# A nanobody on the strand and helix of a secondary thiamine-phosphate synthase

The nanobody covered a patch formed by an exposed β-strand and the helix beside it, on a secondary thiamine-phosphate synthase enzyme from Alphaproteobacteria. Every structure and outcome here came from computation, and none was tested by experiment.

Target sequence: MKQEFFDVMVDTPGKSLRDISGVIQREVSDRGFDSGLLTIWCVHTGAALLVQANADEQVTADIEAFFEELVPKVPGKYRHKPTEDDNAPSHLRSLLTQTQISIPVEQGRLPLGKVQSLFLFEHREAPKTRTLKVHYIGA

Starting nanobody: QVQLVESGGALVQPGGSLRLSCAASGFSVSGLTVRWYRQAPGKEREWVAGMYPDPSIRSYEDSVKGRFTISRDDARNTVYLQMNSLKPEDTAVYYCNVLKDRHYWGQGTQVTVSS

The two are predicted to dock like this:
């Protein structure tokens, strides 16, 4: 039984869904992770993790439109006193999205469906660098 | 064929900085994952950092995160490892590596952190 940790750093250009599936699978393969549990933890409140469709840009566009309608950046709308306009909206987006994802490793592979990807969902408008903590336990 | 040549290793004092280079030929550094490894005397070779085809994504071993930065120059077909706040435990031979049909390694470059 092994236990390993590593960080993945992602530069985001602003609000976006960033596919990290290939990077995570590559690390699983190169480290010889065969059978176990892999957990990814986003150490930021302005970004989130999700599994979503990877082949349809319309789904991504609809996701962004949904959140813009639900949690708009509007002067005076929020009581939180931020240094940046999109701070309060990003906290609310994070309330509705995931801080972490746990994924099985089976025979050295993440069992993602054909059209599924792991995404980092950036909630902030300004470019950011995001840290993901990756933890594996298994064989 | 695939070749990797590391350079930039030196003797530095604790707290110092170095930049290592991994010059590649036989493939484009933007097309494959390029990794840095290190091997201290009497120890197994250990992974340090990864550079992916998408340069906005990088990975680091926990003990070097925040001190080491991996980067890439596509025009020079070279991957770099910027090492800051060096500690005696960073003393090792540093190798770059790619996996294509098999693992390819350079000859390594020696980094020594000692007063």
């Amino acid at each position: 039984m092994k236990q390993e940790f590593f960080d993945v750093m992602v530069d985001t250009p602003g609000k976006s869904l960033r596919d990290i599936s290939g990077v995570i699978q590559r690390e699983v393969s190169d480290r010889g992770f065969d059978s176990g549990l892999l957990t990814i933890w986003c150490v930021h409140t302005g970004a989130a993790l999700l599994v979503q469709a990877n082949a349809d840009e319309q789904v991504t566009a609809d996701i962004e439109a949904f959140f813009e309608e639900l949690v708009p950046k509007v002067p005076g709308k929020y009581r939180h006193k931020p240094t940046e306009d999109d701070n309060a909206p990003s906290h609310l987006r994070s309330l509705l999205t995931q801080t972490q994802i746990s994924i099985p490793v089976e025979q050295g592979r993440l069992p993602l469906g054909k059209v599924q990807s792991l995404f980092l969902f950036e909630h902030r408008e300004a470019p950011k660098t995001r840290t993901l903590k990756v933890h594996y336990i298994g064989a | 064929q695939v070749q990797l040549v590391e350079s930039g290793g030196a003797l530095v004092q604790p707290g110092g900085s170095l930049r290592l280079s991994c010059a590649a030929s036989g493939f484009s550094v933007s097309g494959l994952t390029v990794r840095w490894y290190r091997q201290a005397p009497g120890k197994e070779r250990e992974w340090v950092a990864g550079m992916y085809p998408d340069p906005s994504i990088r990975s680091y071993e926990d003990s070097v995160k925040g001190r080491f930065t991996i980067s890439r120059d596509d025009a020079r077909n070279t991957v770099y490892l910027q090492m800051n706040s060096l500690k005696p435990e960073d003393t090792a031979v540093y190798y770059c590596n790619v996996l294509k049909d098999r693992h390819y390694w350079g000859q390594g470059t020696q980094v020594t952190v000692s007063s």

Residues are numbered sequentially along each chain, without an antibody numbering scheme. The target's strand ran from Asp7 to Asp11, and its helix presented Val23, Arg26, Glu27, Asp30 and Arg31. The nanobody's CDR2 paired with the strand, while CDR1 and CDR3 faced the helix. Each trial mutated the incumbent, the best design up to that point.

## The strand pairing and the helix face

Trial 1 changed threonine 33 to glutamate, isoleucine 57 to phenylalanine and arginine 58 to alanine. Thr33 had grazed the target's Arg26, and Ile57 had packed against its Val10 and Val23. Arg58 had made a backbone hydrogen bond to Met9 and a salt bridge to Asp11. Predicted binding was far looser than the incumbent's. No reliable pose emerged, and the blame could not be divided among the mutations.

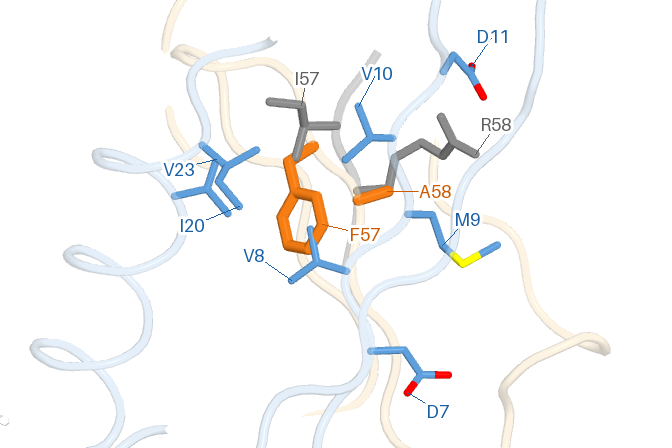
Isoleucine 57 to phenylalanine and arginine 58 to alanine, overlaid on the incumbent's pose near target Val10, Asp11 and Val23, with old side chains gray, new ones orange and target residues blue. In every panel, a dashed line is a polar contact in that particular model; the text counts only contacts that most of the models share.

Trial 2 changed arginine 35 to lysine in CDR1. The arginine had formed salt bridges with the target's Glu27 and Asp30, while lying near the like charge of Arg26. The variant was predicted to associate more readily and became the incumbent. Lysine kept the salt bridges and, in this model, stood clear of Arg26. Its compact charged tip may have fitted the acidic site better, although the contacts changed little.

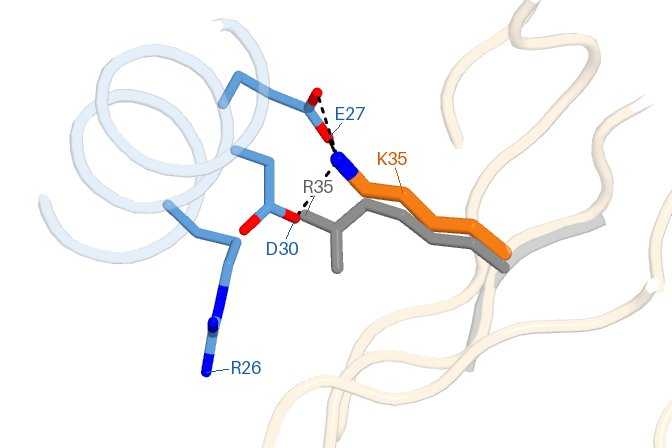
Arginine 35 to lysine, with target Arg26, Glu27 and Asp30.

Trial 3 changed serine 56 to leucine, isoleucine 57 to leucine and arginine 58 to proline. Ser56 had hydrogen-bonded to the target's Asp11 backbone and to Arg18, Ile57 had rested on Val10 and Val23, and Arg58 had engaged Met9 and Asp11. With these in place, predicted binding fell sharply, and no pose could be trusted. Proline lacks the amide hydrogen used in strand pairing, which made it a suspect, but it was not tested alone.

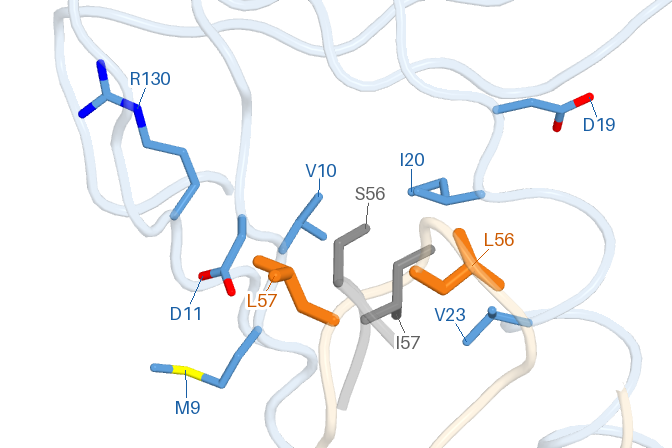
Serine 56 to leucine and isoleucine 57 to leucine, overlaid on the incumbent's pose near target Val10, Asp11 and Val23.

## Where CDR2 and its neighbors met the helix

Trial 4 changed tyrosine 52 to methionine. The tyrosine had packed against the target's Val23 and Glu27 and hydrogen-bonded to Glu27. In the prediction, the mutation strongly disfavored complex formation, leaving no dependable pose. A flexible methionine presumably replaced neither the flat ring nor its hydroxyl.

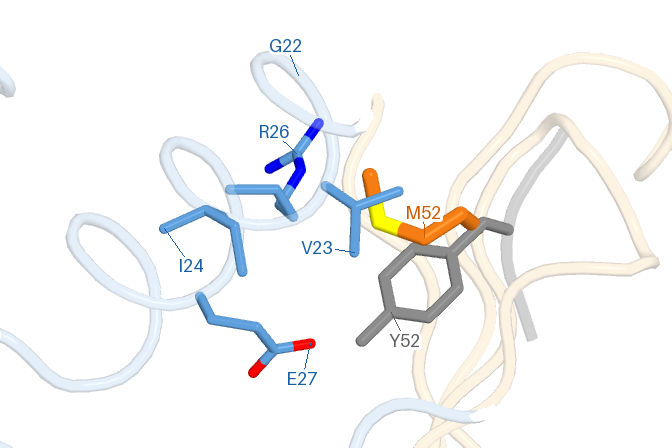
Tyrosine 52 to methionine, overlaid on the incumbent's pose beside target Val23, Arg26 and Glu27.

Trial 5 changed tyrosine 52 to alanine, at the same contact with the target's Val23 and Glu27. This was computed to be highly detrimental to binding. The nanobody found no convincing placement, probably because a methyl group could supply neither the packing nor the hydrogen bond.

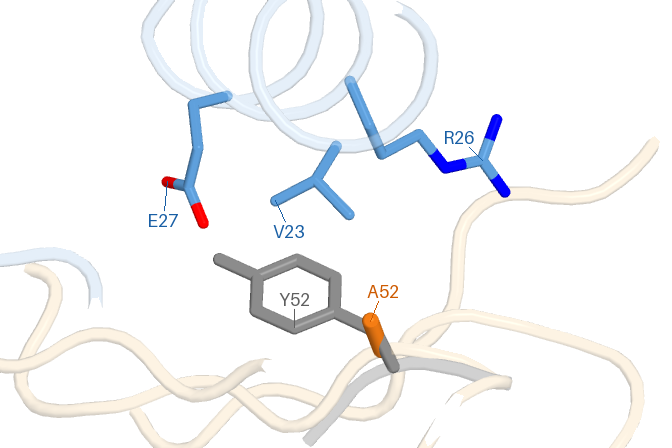
Tyrosine 52 to alanine, with target Val23, Arg26 and Glu27.

Trial 6 changed threonine 33 to tryptophan, serine 59 to histidine and leucine 99 to tryptophan. Thr33 and Leu99 had both leaned on the target's Arg26, and Ser59 on its Val8. The modelled binding was much looser than the incumbent's, with no credible pose. The added rings may have crowded the interface, though none could be singled out.

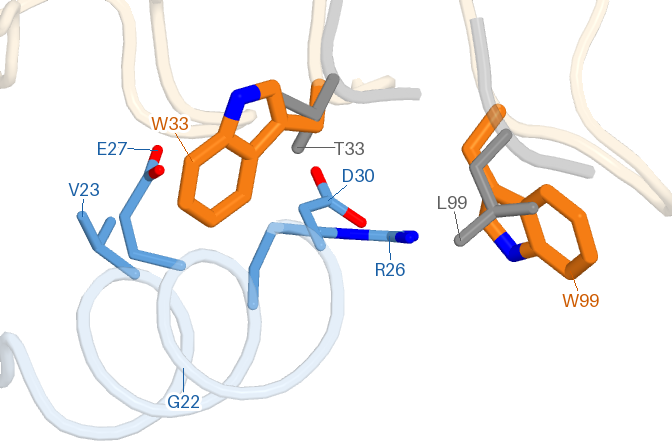
Leucine 99 to tryptophan and threonine 33 to tryptophan, overlaid on the incumbent's pose near target Arg26, Glu27 and Asp30.

## Side chains along the strand and helix

Trial 7 changed arginine 58 to valine. Besides its backbone bond to the target's Met9, the arginine had packed on that residue and formed a salt bridge with Asp11. The variant was predicted to associate far less readily. Valine kept the Met9 contacts, but the salt bridge vanished and the pose shifted. Valine ordinarily suits a β-strand, so the likelier problem was its inability to reach and bond to Asp11.

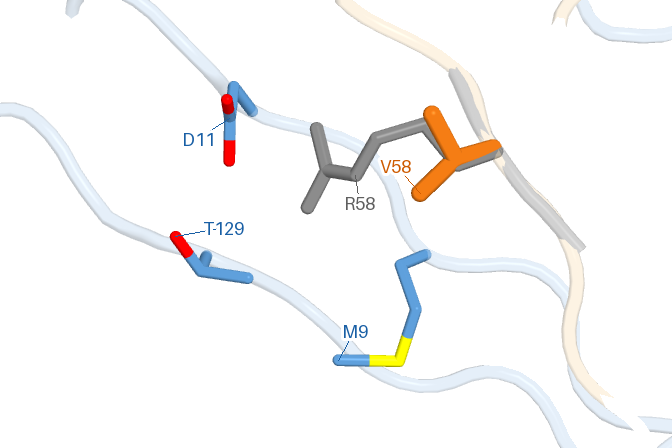
Arginine 58 to valine, with target Met9, Asp11 and Thr129.

Trial 8 changed tyrosine 52 to phenylalanine, keeping the ring that had lain on the target's Val23 and Glu27 but removing the hydroxyl. Predicted binding dropped steeply, and the pose became uncertain. Taken with methionine and alanine, this suggested that hydrophobic packing was insufficient here and that the hydrogen bond to Glu27 mattered.

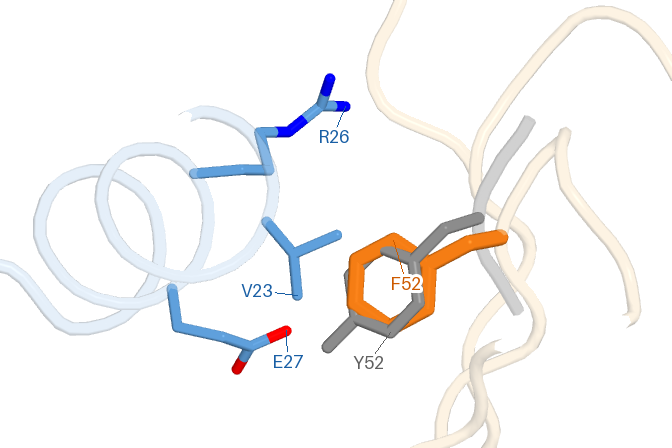
Tyrosine 52 to phenylalanine, with target Val23, Arg26 and Glu27.

Trial 9 changed leucine 99 to arginine in CDR3, where leucine had packed against the target's Arg26. The mutation was predicted to favor complex formation and was carried forward alongside Lys35. Arginine formed a salt bridge with the target's Asp30. Positive charge near that carboxylate apparently outweighed the cost of approaching Arg26.

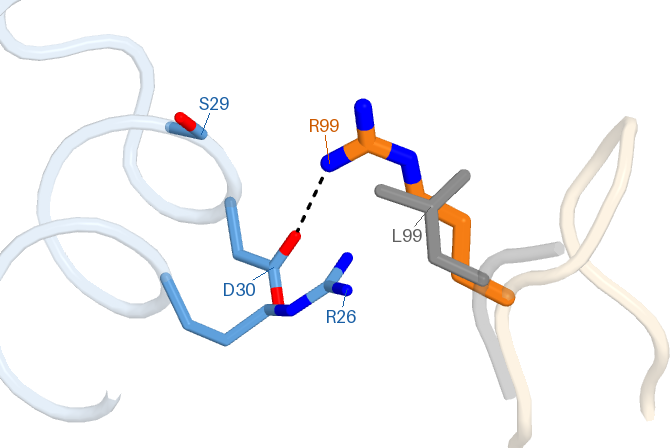
Leucine 99 to arginine, with target Arg26, Ser29 and Asp30.

Trial 10 changed serine 59 to tyrosine. The serine had sat against Val8 on the target's strand. The computed effect on binding was severely detrimental, and no pose was well supported. There was probably too little room for a ring between strand and helix, which would also fit the earlier variant containing histidine here.

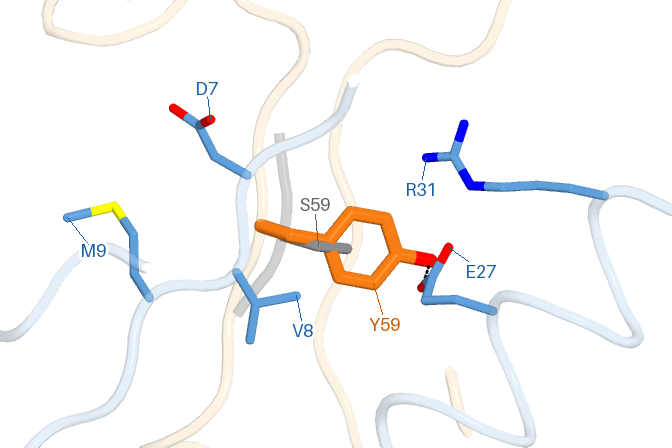
Serine 59 to tyrosine, with target Val8, Glu27 and Arg31.

## The helix carboxylates and the strand edge

Trial 11 changed lysine 35 to arginine, serine 56 to glycine and arginine 99 to leucine. Lys35 had paired with the target's Glu27 and Asp30, Ser56 with Asp11 and Arg18, and Arg99 with Asp30. Binding was predicted to be looser than the incumbent's. Arg35 kept the salt bridges, but Leu99 only brushed the helix. Gly56 retained the backbone bond to Asp11 while losing the packing there and the bond to Arg18. Since the other mutations undid earlier gains, glycine's own effect remained unknown.

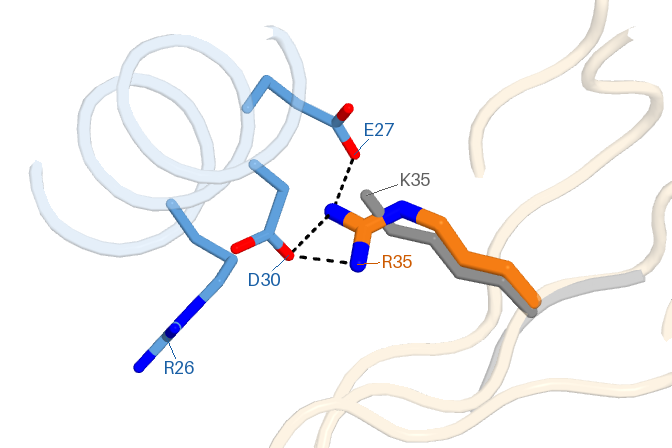
Lysine 35 to arginine, with target Arg26, Glu27 and Asp30.

Trial 12 changed lysine 35 to histidine, again at the salt bridges to the target's Glu27 and Asp30. The variant associated less readily in the prediction. Histidine hydrogen-bonded to Glu27 and packed on Asp30 but made no salt bridge, and the nanobody's Arg99 also lost its bridge to Asp30. A shorter, mostly neutral side chain seemed a poor substitute for a full positive charge.

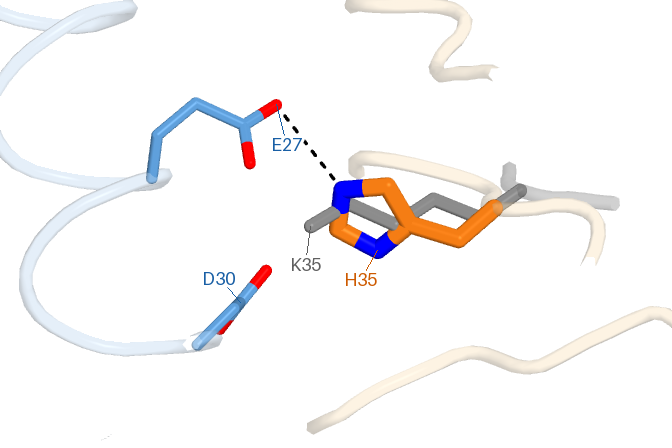
Lysine 35 to histidine, with target Glu27 and Asp30.

Trial 13 changed arginine 58 to tyrosine, arginine 99 to lysine and lysine 100 to arginine. Arg58 had formed a salt bridge with the target's Asp11, and Arg99 with its Asp30, while Lys100 had made no lasting contact. With these in place, predicted binding rose, and the variant became the incumbent.

Tyr58 kept the backbone bond to the target's Met9, lay across Met9 and Asp11, and hydrogen-bonded to Asp11. Lys99 packed on Arg26 without the salt bridge, and Arg100 made no steady contact. Elsewhere, the nanobody's Trp47 and Ser59 lost their packing, and its Lys35 came near Arg26. The tyrosine's broader contact was a plausible source of the gain, but no mutation was isolated.

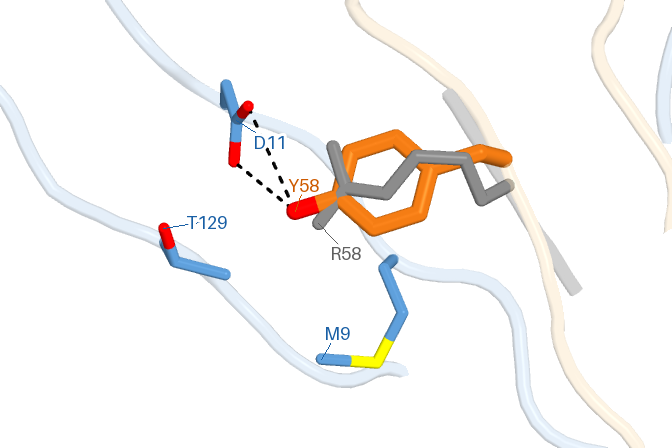
Arginine 58 to tyrosine, with target Met9, Asp11 and Thr129.

## Around Arg26 and the strand-side packing

Trial 14 changed asparagine 97 to glutamate in CDR3. The asparagine had only skimmed the target's Arg26. Predicted complex formation was essentially unaffected, and the incumbent stayed. Glutamate did form a salt bridge with Arg26, but the cost of shedding water from the charges may have cancelled the benefit.

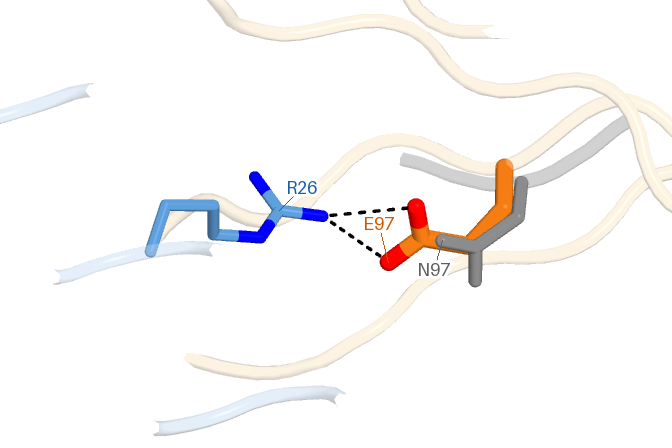
Asparagine 97 to glutamate, with target Arg26.

Trial 15 changed isoleucine 57 to serine, at the contact with the target's Val10 and Val23. This was predicted to be strongly detrimental to binding. Serine made only glancing contact with Met9, Val10 and Val23, and the nanobody's Thr33 and Lys99 came off Arg26. A small polar residue probably left the hydrophobic patch between strand and helix unfilled.

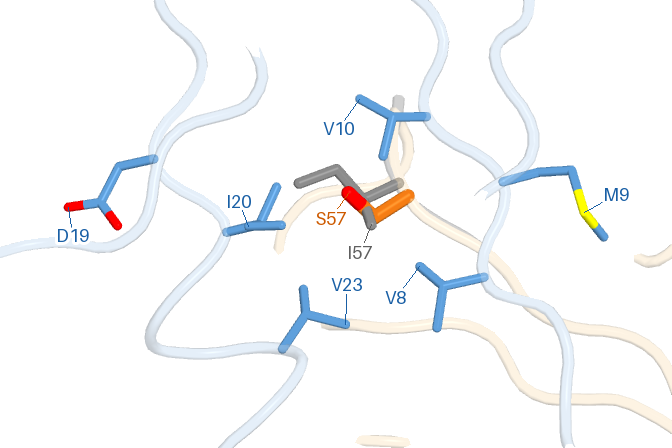
Isoleucine 57 to serine, with target Met9, Val10 and Val23.

Trial 16 changed tyrosine 58 to serine. The tyrosine had covered the target's Met9 and Asp11 and hydrogen-bonded to both. Modelled binding was looser than the incumbent's. At this position only the backbone bond to Met9 survived, and renewed packing by the nanobody's Trp47 and Ser59 did not compensate. As with valine, the side chain was probably too short to engage Asp11.

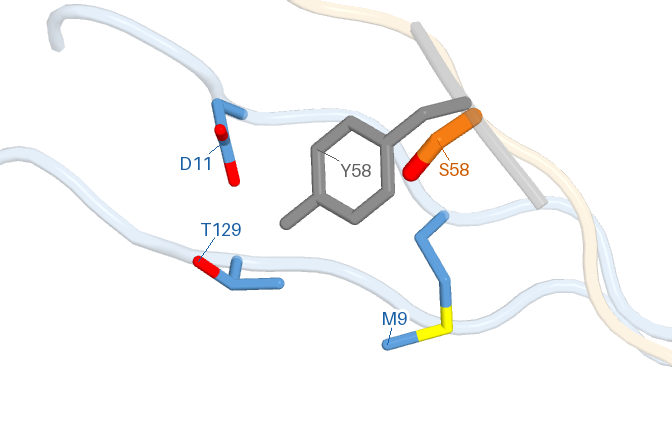
Tyrosine 58 to serine, with target Met9, Asp11 and Thr129.

Trial 17 changed threonine 33 to tyrosine, where threonine had packed against the target's Arg26. The variant was predicted to associate much less readily. Tyrosine packed on Arg26 and Asp30 and hydrogen-bonded to Glu27, but the nanobody's Lys35 lost its salt bridge to Glu27 and its Lys99 left Arg26. The ring seemed to win its contacts by displacing more valuable ones.

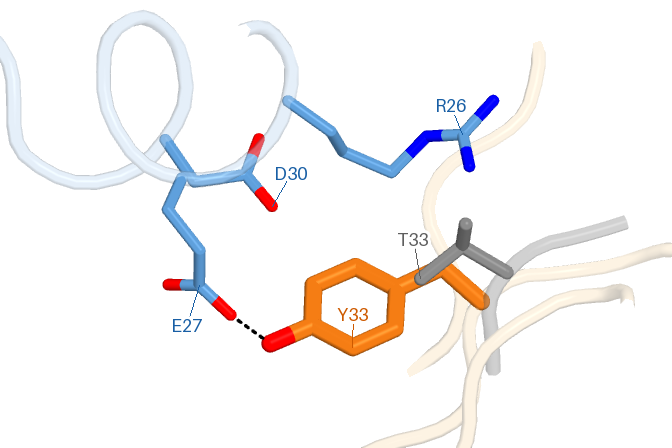
Threonine 33 to tyrosine, with target Arg26, Glu27 and Asp30.

## The whole interface

The best design came from trial 13, carrying arginine 35 to lysine, arginine 58 to tyrosine, leucine 99 to lysine and lysine 100 to arginine. It was predicted to bind far better than the starting nanobody, with a confidently modelled interface.

Final nanobody: QVQLVESGGALVQPGGSLRLSCAASGFSVSGLTVKWYRQAPGKEREWVAGMYPDPSIYSYEDSVKGRFTISRDDARNTVYLQMNSLKPEDTAVYYCNVKRDRHYWGQGTQVTVSS

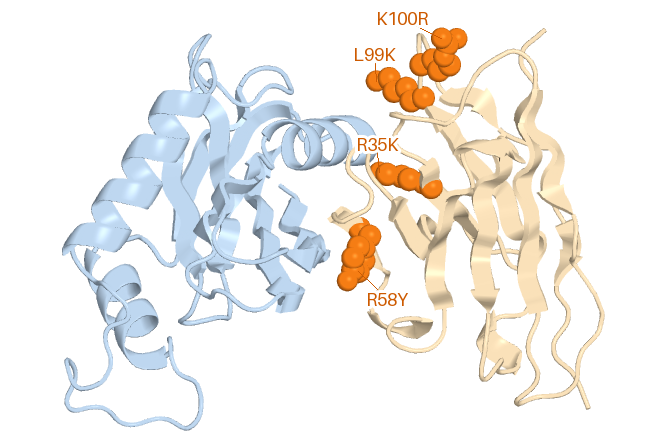
The final complex, with the target pale blue, the nanobody pale orange and side chains that differ from the start as orange spheres.

Along the target's strand, the predictions favored intact backbone pairing from binder positions 56 and 58 to Asp11 and Met9. Position 58 did best with a long side chain able to bond to Asp11, either arginine or the final design's tyrosine. Position 57 called for a hydrophobe such as isoleucine against Val10 and Val23.

On the helix, they favored tyrosine at binder position 52, hydroxyl included, and lysine at 35 for the target's Glu27 and Asp30. A basic residue suited position 99, although only arginine was tested alone, and an extra salt bridge from 97 brought no predicted gain. They argued against bulky rings at 33 and 59, short side chains at 57 and 58, loss of the charge at 35, and every replacement tried for Tyr52.